# Arginine repressor minibinder: a mutation-by-mutation walk-through

The target is the bacterial arginine repressor.

Target sequence: MTKPKTISGKDTKTLIEALRMILQSNTVGTQEEIKLALEELGHEVNQSKISRLLRRLGAVKTTNERRQTIYTLPIDPAPPASKSIMSELITSIHTNESLIVIHTNPGSASLIGRLLDHHREPLMILGTVAGDDTVFIAPQSVKKIMKTLQLIQTFLAQMT

Starting binder sequence: SREEAIEKFRRLLPIFLAYFEWYAELFRRHAGNRESLRRVEREYREFVRSFRRFVESFLEEMRQ

Structure prediction before any mutation:
């Protein structure tokens, strides 16, 4: 296959970004209201597409501060952290040219992985995999892996 | 030493208990969406396995 023309991810990304903005405003409570808001932003979509996008984005109905039912995107709170306890969980941090590896006390890796996943963007982390006592961290860029390492170490410094 | 194992268990147990409460809040926040709720459920099962491993490690240390 010669270089396939990617279906324009920009058009889909732009629609998803517009929907996120609408949901974050905490002002729309029905899919018809969402459809109208998207149309005002230049996107013509049917209810079936809106329903699928709401499911994929994790949208839920809730009550805003004015007691109106709205669609919103739930935000996960930060995982629990105690600086002194977290420093006891981590035994070492190392890197090679591809991955950053954290070793922990037995059973503690998932806690560290969840904490780092919550802060992925500012730490330049692509993702984590946690086992029993080991966290593998994929950097957003292998070219910048030392920056990712520095950010993680600074983030955890009060814990070591 | 067994005393060191007990002290470590006491120091570390509270963070695991806090994660149980944190997951209860995640379940509440995602209850209205099937896809995100399934993600929370998978992560919770991984956490429960981690907690079990933490307890097992403590018991292993106590048997020495």
């Amino acid at each position: 296959m010669t270089k396939p023309k990617t279906i324009s991810g920009k058009d889909t990304k732009t629609l998803i970004e517009a929907l996120r903005m609408i949901l974050q405003s905490n002002t729309v409570g029905t899919q018809e209201e969402i459809k109208l808001a998207l149309e005002e932003l230049g996107h013509e979509v049917n209810q079936s597409k809106i329903s699928r996008l709401l499911r994929r984005l994790g949208a839920v109905k809730t009550t805003n501060e004015r007691r109106q039912t709205i669609y919103t995107l739930p935000i996960d709170p930060a995982p629990p952290a105690s600086k002194s306890i977290m420093s006891e969980l981590i035994t070492s941090i190392h890197t090679n040219e591809s991955l950053i590896v954290i070793h922990t006390n037995p059973g503690s890796a998932s806690l560290i992985g969840r904490l780092l996943d919550h802060h992925r963007e500012p730490l330049m982390i692509l993702g984590t995999v946690a086992g029993d006592d080991t966290v593998f961290i994929a950097p957003q860029s292998v070219k910048k892996i030392m920056k990712t390492l520095q950010l993680i170490q600074t983030f955890l410094a009060q814990m070591t | 030493s067994r005393e060191e194992a007990i002290e470590k268990f006491r120091r570390l147990l509270p963070i695991f208990l806090a994660y149980f409460e944190w997951y209860a809040e995640l379940f509440r926040r995602h209850a209205g969406n099937r896809e995100s709720l399934r993600r929370v459920e998978r992560e919770y099962r991984e956490f429960v396995r981690s907690f079990r491993r933490f307890v097992e490690s403590f018991l292993e240390e106590m048997r020495q």

Nothing here was measured: the structures are models, and each binding change reflects how a structure prediction model scored that mutant's interface.

## 1. Y19N/F54L

The first mutant changed two aromatic residues of the binder. Y19, on helix 1, lay against the target's P79, P80 and L111 and hydrogen-bonded to the backbone of L111. F54, on helix 2, only grazed P106 and G107. The modelled interface deteriorated sharply, and the parent sequence stayed as it was. The mutant could not be placed reliably on the target, so its new contacts cannot be read. One plausible reason is that N19, small and polar, lacks the broad ring that Y19 offered to the prolines.

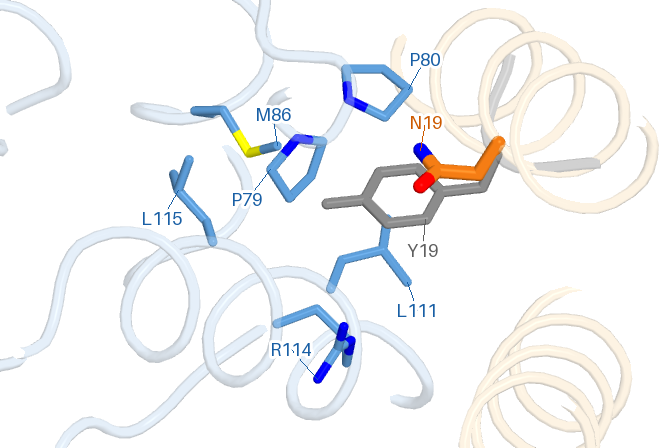
Y19N laid onto the earlier design's pose, with target residues P79, P80, M86, L111, R114 and L115; the old side chain is gray, the new one orange and the target blue. Throughout, dashed lines are the polar contacts of just the one model drawn; the discussion ignores those that don't recur across predictions.

## 2. R11I/E25V

Both mutations were on helix 1 of the binder. R11 rested on the target's E88 and formed a salt bridge with it, while E25 made only slight contact with P77. Predicted binding was weaker, so this mutant was not carried forward. I11 still touched E88, and V25 now sat against P77, but the binder's R29 lost its own contact there. The likely cost was at position 11, where an uncharged side chain cannot pair with the acidic E88.

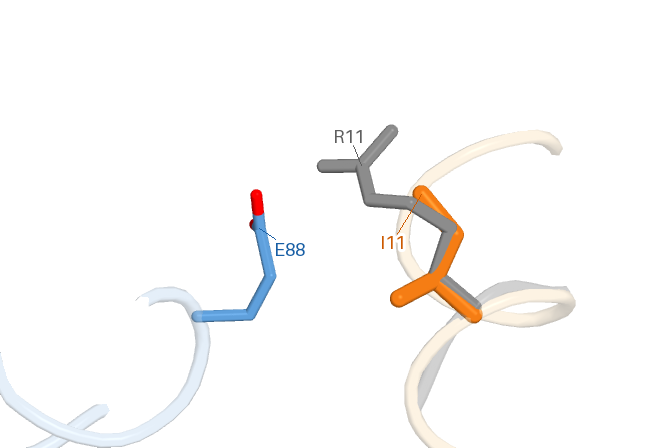
Close-up of R11I beside the target's E88.

## 3. A18Y/R29F

A18, on helix 1, touched the target's P80. Further along that helix, R29 hydrogen-bonded to the backbone of I75 and lay over P77. Together the two mutations were predicted to destabilize the complex, and the parent sequence was kept. Y18 reached both P80 and I85, and F29 covered P74, I75 and P77, so nonpolar contact actually grew. However, F29 has no polar group with which to replace R29's hydrogen bond, which may explain part of the loss. The binder's N33 also gave up its hydrogen bond to the backbone of L54.

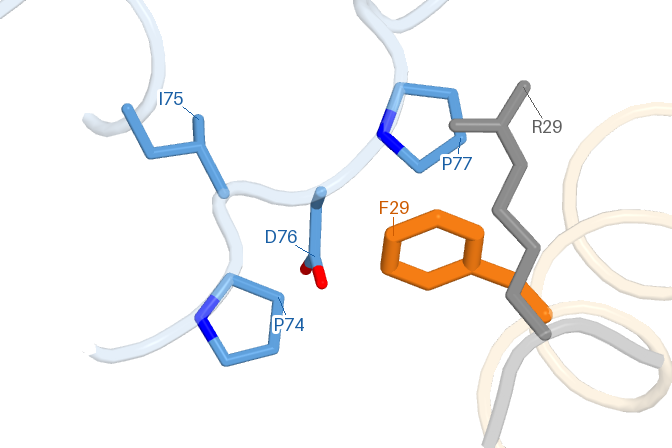
Close-up of R29F with target residues P74, I75, D76 and P77.

## 4. Y19F/E35V

Here Y19 was mutated again, this time to another aromatic residue. It still lay against P79, P80 and L111 and hydrogen-bonded to the backbone of L111. The second mutation was at E35, near the start of helix 2, which brushed the target's R55 and R56. Predicted binding was improved, and this mutant became the new parent sequence. F19 kept all three of the tyrosine's packing partners without the hydrogen bond, and V35 settled against R55, as did the neighboring N33. The model seems to tolerate losing the hydroxyl as long as the ring remains, though the gain cannot be assigned to either mutation alone.

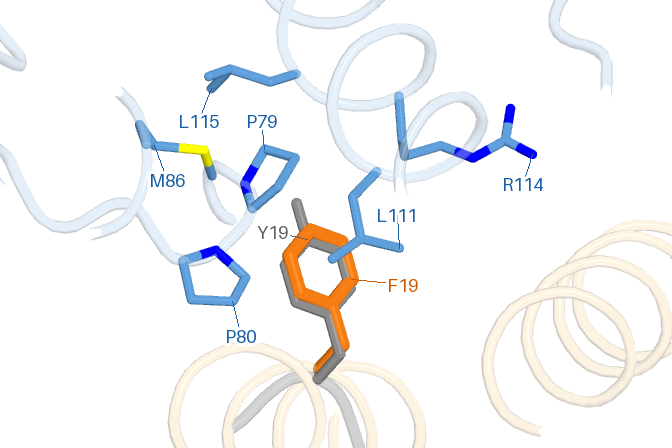
Close-up of Y19F with target residues P79, P80, M86, L111, R114 and L115.

## 5. R53N/F54A

These neighbors sit on helix 2. R53 lay across the target's P106, G107 and D132 and formed a salt bridge with D132; F54 skimmed P106 and G107. The modelled interaction became much weaker, and the parent sequence was retained. N53 kept only a hydrogen bond to D132, and A54 just touched P106. Elsewhere, the binder's E46 lost its salt bridge with R114. Asparagine is shorter than arginine and carries no charge, so it probably made a poor substitute opposite the acidic D132.

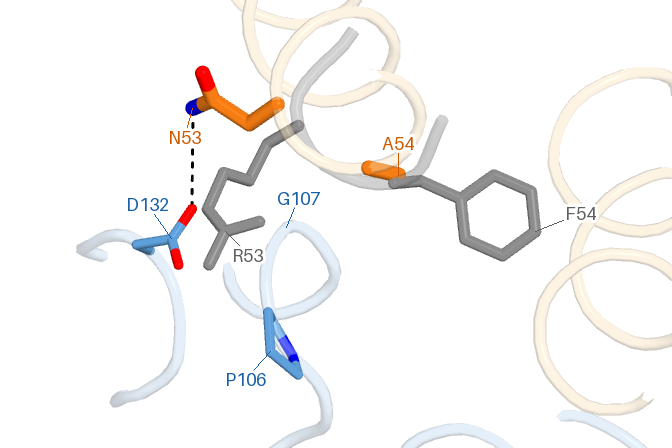
Close-up of R53N and F54A with target residues P106, G107 and D132.

## 6. S36N/E43V

S36, early in helix 2, made slight contact with the target's G58. E43, farther along, lay against R114 and formed a salt bridge with it. Predicted binding was greatly reduced, and the mutant was set aside. N36 gained real contact with G58, including a hydrogen bond to its backbone, and V43 still touched R114 but without the salt bridge. Meanwhile the binder's N33 lost its hydrogen bonds to the backbones of L54 and R55. That lost polar anchoring may have outweighed what N36 gained.

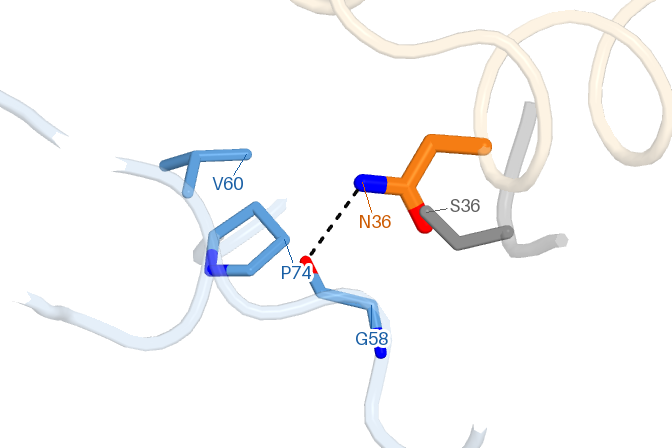
Close-up of S36N with target residues G58, V60 and P74.

## 7. G32Y/S57V

G32, in the loop between the helices, just touched the target's A59 and V60. S57, near the end of helix 2, rested on P106. With both mutated, the modelled interface deteriorated, and the parent sequence did not change. Y32 found no lasting contact with the target, while V57 stayed against P106. The binder's N33 again lost its hydrogen bonds to the backbones of L54 and R55, and F16 moved off G107. A bulky ring in place of glycine may have disturbed the loop that holds N33.

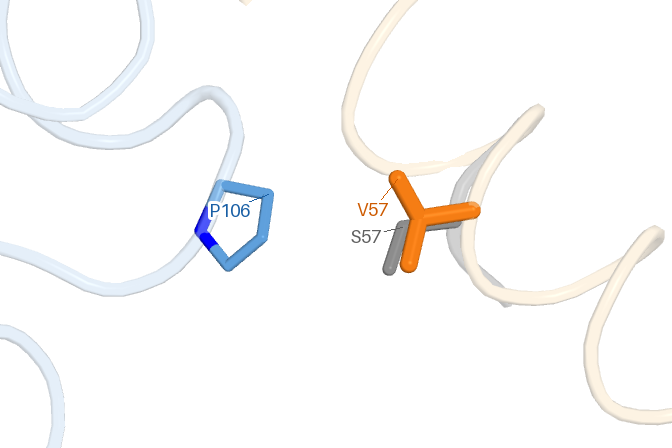
Close-up of S57V beside the target's P106.

## 8. P14L/N33D

P14, on helix 1, had no lasting contact with the target. N33, in the loop, was much busier: it hydrogen-bonded to the backbones of L54, R55 and A59 and lay against R55 and G58. The pair of mutations was predicted to destabilize the complex, so neither was kept. L14 made no target contact either. D33 formed a salt bridge with the target's R20 and touched L57, but all three backbone hydrogen bonds were gone. One new charge pair apparently did not make up for them.

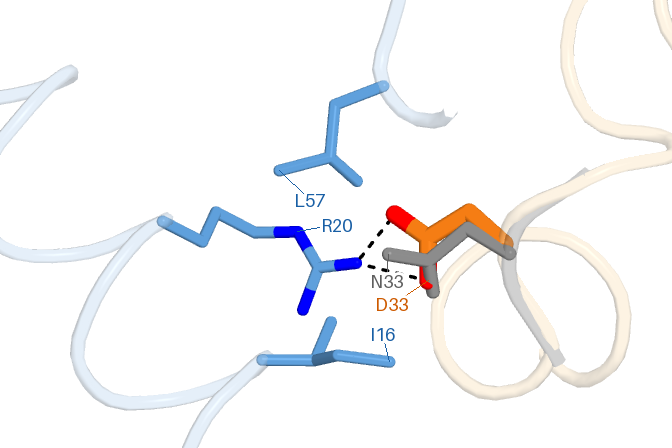
Close-up of N33D, with the old binder laid onto the new pose and target residues I16, R20 and L57 drawn.

## 9. K8N/E46R

K8, on helix 1, lightly touched the target's N105. E46, on helix 2, lay against S110 and formed a salt bridge with R114. Predicted binding was reduced, and the parent sequence remained in place. Neither N8 nor R46 held any lasting target contact, and the binder's E43 also lost its packing against R114. The charge reversal at position 46 is the likelier problem, since a positive side chain cannot pair with the positive R114.

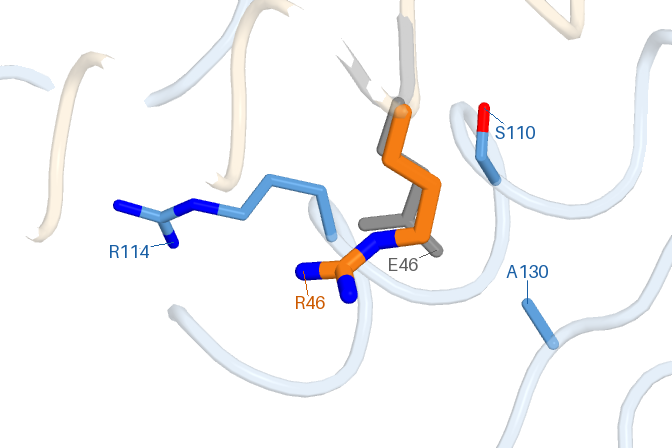
Close-up of E46R with target residues S110, R114 and A130.

## 10. F19Y/R53Y

This mutant restored the original tyrosine at position 19, where F19 lay against P79, P80 and L111. It also replaced R53, which touched P106, G107 and D132 and formed a salt bridge with D132. The modelled interface deteriorated sharply, and the parent sequence kept its place. The binder shifted on the target: Y19 now met P80, I85 and L111 and hydrogen-bonded to the backbone of P80, while Y53 touched N105 and P106. Tyrosine cannot supply the positive charge that R53 offered D132, a probable part of the loss, although the shift blurs any finer reading.

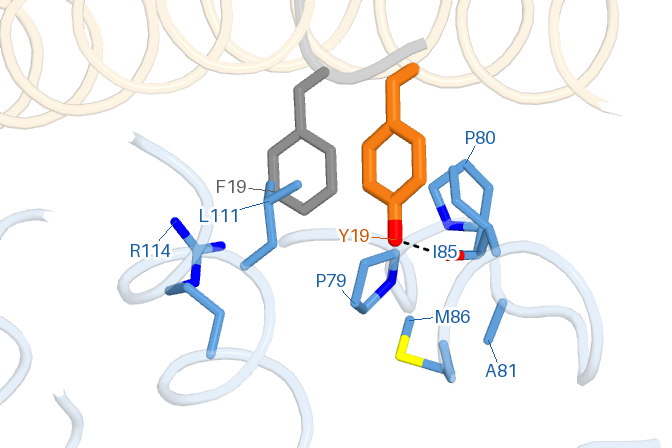
Close-up of F19Y with target residues P79, P80, A81, I85, M86, L111 and R114.

## 11. R34D/F54R

Both residues were on helix 2. R34 had no lasting contact with the target, and F54 just reached P106 and G107. The modelled interaction became weaker, and the mutant was dropped. D34 made no target contact, and R54 only grazed N105 and P106. Contacts also disappeared elsewhere: L12 left L89, F16 left G107 and S57 left P106. Exchanging a nonpolar ring for a charged chain at position 54 may have contributed, but the contacts do not separate the two mutations.

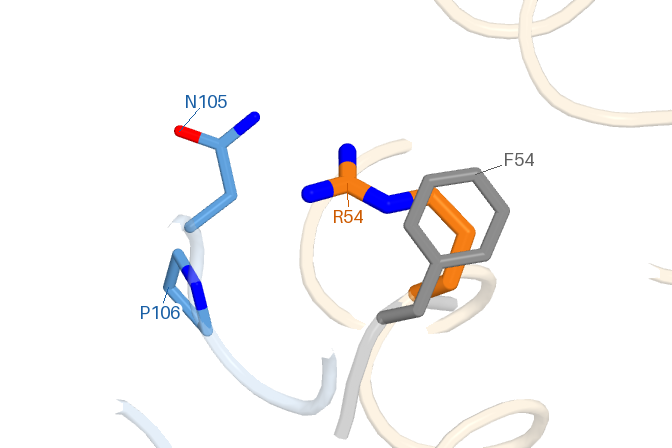
Close-up of F54R with target residues N105 and P106.

## 12. R11H/L26V

R11 was mutated once more, from a side chain that touched E88 and formed a salt bridge with it. Also on helix 1, L26 lay against the target's D76 and P77. Predicted binding was weaker, leaving the parent sequence unchanged. H11 still touched E88 and hydrogen-bonded to it, and V26 kept both of its partners. Histidine is often uncharged near neutral pH, so it is probably a weaker partner than arginine for an acidic residue.

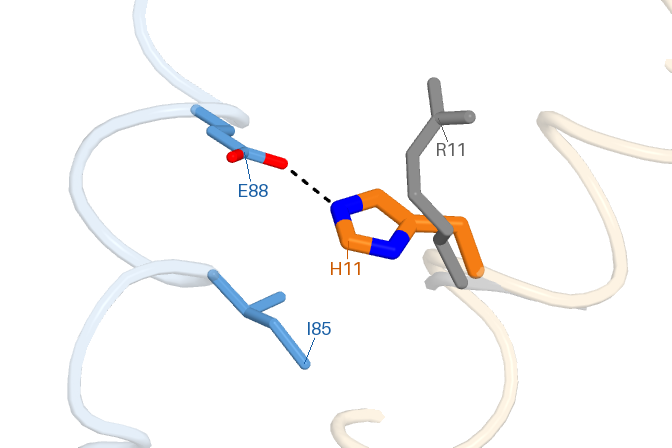
Close-up of R11H with target residues I85 and E88.

## 13. R11L/H30R

R11 again began with its contact and salt bridge to E88. H30, near the end of helix 1, rested on the target's P74 and hydrogen-bonded to D76. This combination was predicted to destabilize the complex strongly, and it was not carried forward. L11 touched E88 without a charge to pair with it. R30 gained a salt bridge with D76 but left P74, while the binder's R39 lost its own salt bridge with D76. The new charge pair at position 30 thus seems to have replaced an old one rather than added to it.

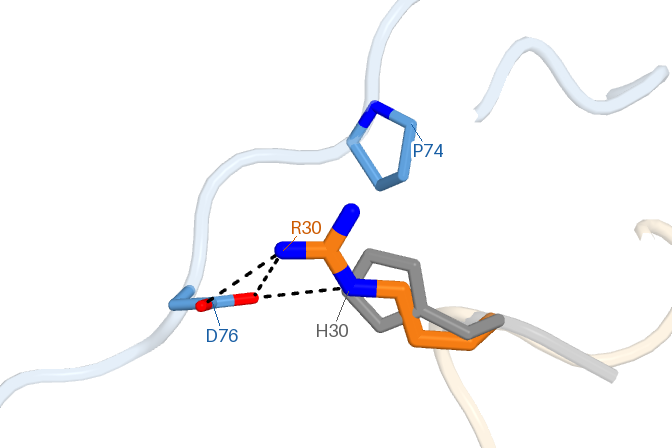
Close-up of H30R with target residues P74 and D76.

## 14. F16S/E43M

F16, on helix 1, lay against the target's G107 and L111. E43, on helix 2, touched R114 and formed a salt bridge with it. Predicted binding was essentially unchanged, and the parent sequence was kept. S16 only skimmed L111, while M43 still lay against R114, without the salt bridge. Methionine's long, nonpolar chain may have preserved enough contact there, but a loss at one position could also be hiding a gain at the other.

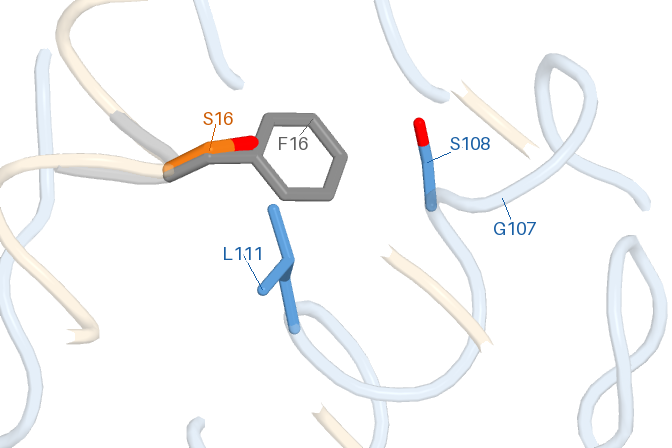
Close-up of F16S with target residues G107, S108 and L111.

## 15. E25Q/E43N

E25, on helix 1, made slight contact with P77, and E43 had its usual contact and salt bridge with R114. The modelled interface deteriorated, so the parent sequence carried on. Q25 now lay against P77, but N43 hardly reached R114. The binder's R39 also lost its salt bridge with D76. Asparagine is shorter than glutamate and uncharged, which probably left it little hold on R114.

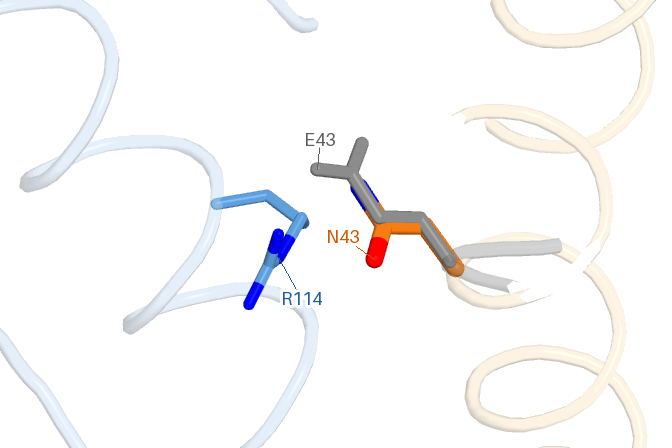
Close-up of E43N beside the target's R114.

## 16. E43R/F58H

At position 43, the glutamate that paired with R114 was replaced by a residue of opposite charge. F58, near the end of helix 2, had no lasting contact with the target. Predicted binding was stronger, and this mutant became the parent sequence. R43 still lay against R114 despite their matching charges, and H58 made no target contact. I15 gained A81 and W22 gained P77, but R39 lost its salt bridge with D76. These contacts do not clearly explain the improvement, and the two mutations were not tested apart.

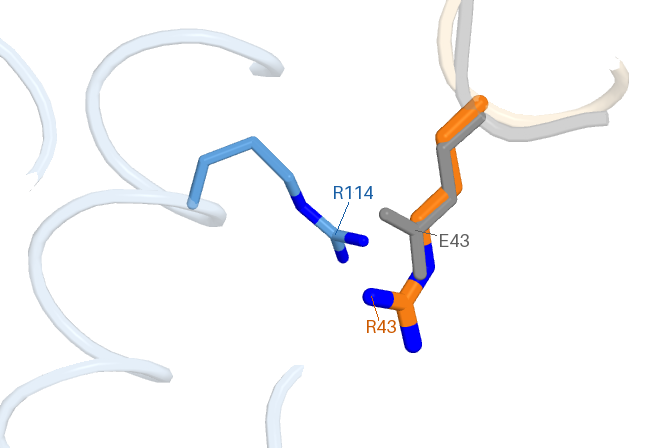
Close-up of E43R beside the target's R114.

## The final design

The last mutant was the overall best. It carries Y19F, E35V, E43R and F58H, and its predicted binding is far stronger than that of the starting design.

Final binder sequence: SREEAIEKFRRLLPIFLAFFEWYAELFRRHAGNRVSLRRVERRYREFVRSFRRFVESHLEEMRQ

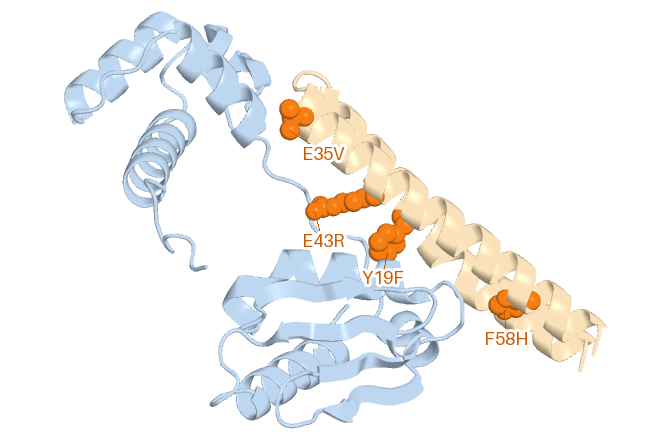
The whole final complex, with the target pale blue, the binder pale orange and the side chains that differ from the start shown as orange spheres.

## What this target wants from a binder

The predictions favor an aromatic side chain at position 19, facing P79, P80 and L111. Phenylalanine appeared in both improved mutants, while asparagine and a return to tyrosine each accompanied large losses, always alongside another mutation.

They also favor keeping arginine at positions 11 and 53, opposite the acidic E88 and D132. Every replacement tried at either position came with weaker predicted binding. N33 deserves similar care, because its side chain reaches several backbone groups in the target, and its one replacement fared worse. Keeping R29, H30 and E46 is also the safer choice, on thinner evidence.

Position 43 is more permissive. Long side chains, methionine and arginine, appeared in mutants that held steady or improved, whereas the shorter valine and asparagine appeared in weaker ones. A salt bridge with R114 therefore does not look essential, though no mutation there was tested alone. V35, resting on R55, is worth keeping, with its separate contribution unknown.

What to avoid, on these predictions, is trading a charge that faces an opposite charge at positions 11, 46 or 53, or assuming that extra contact means stronger binding. Several mutants gained contacts and were still predicted to bind less well.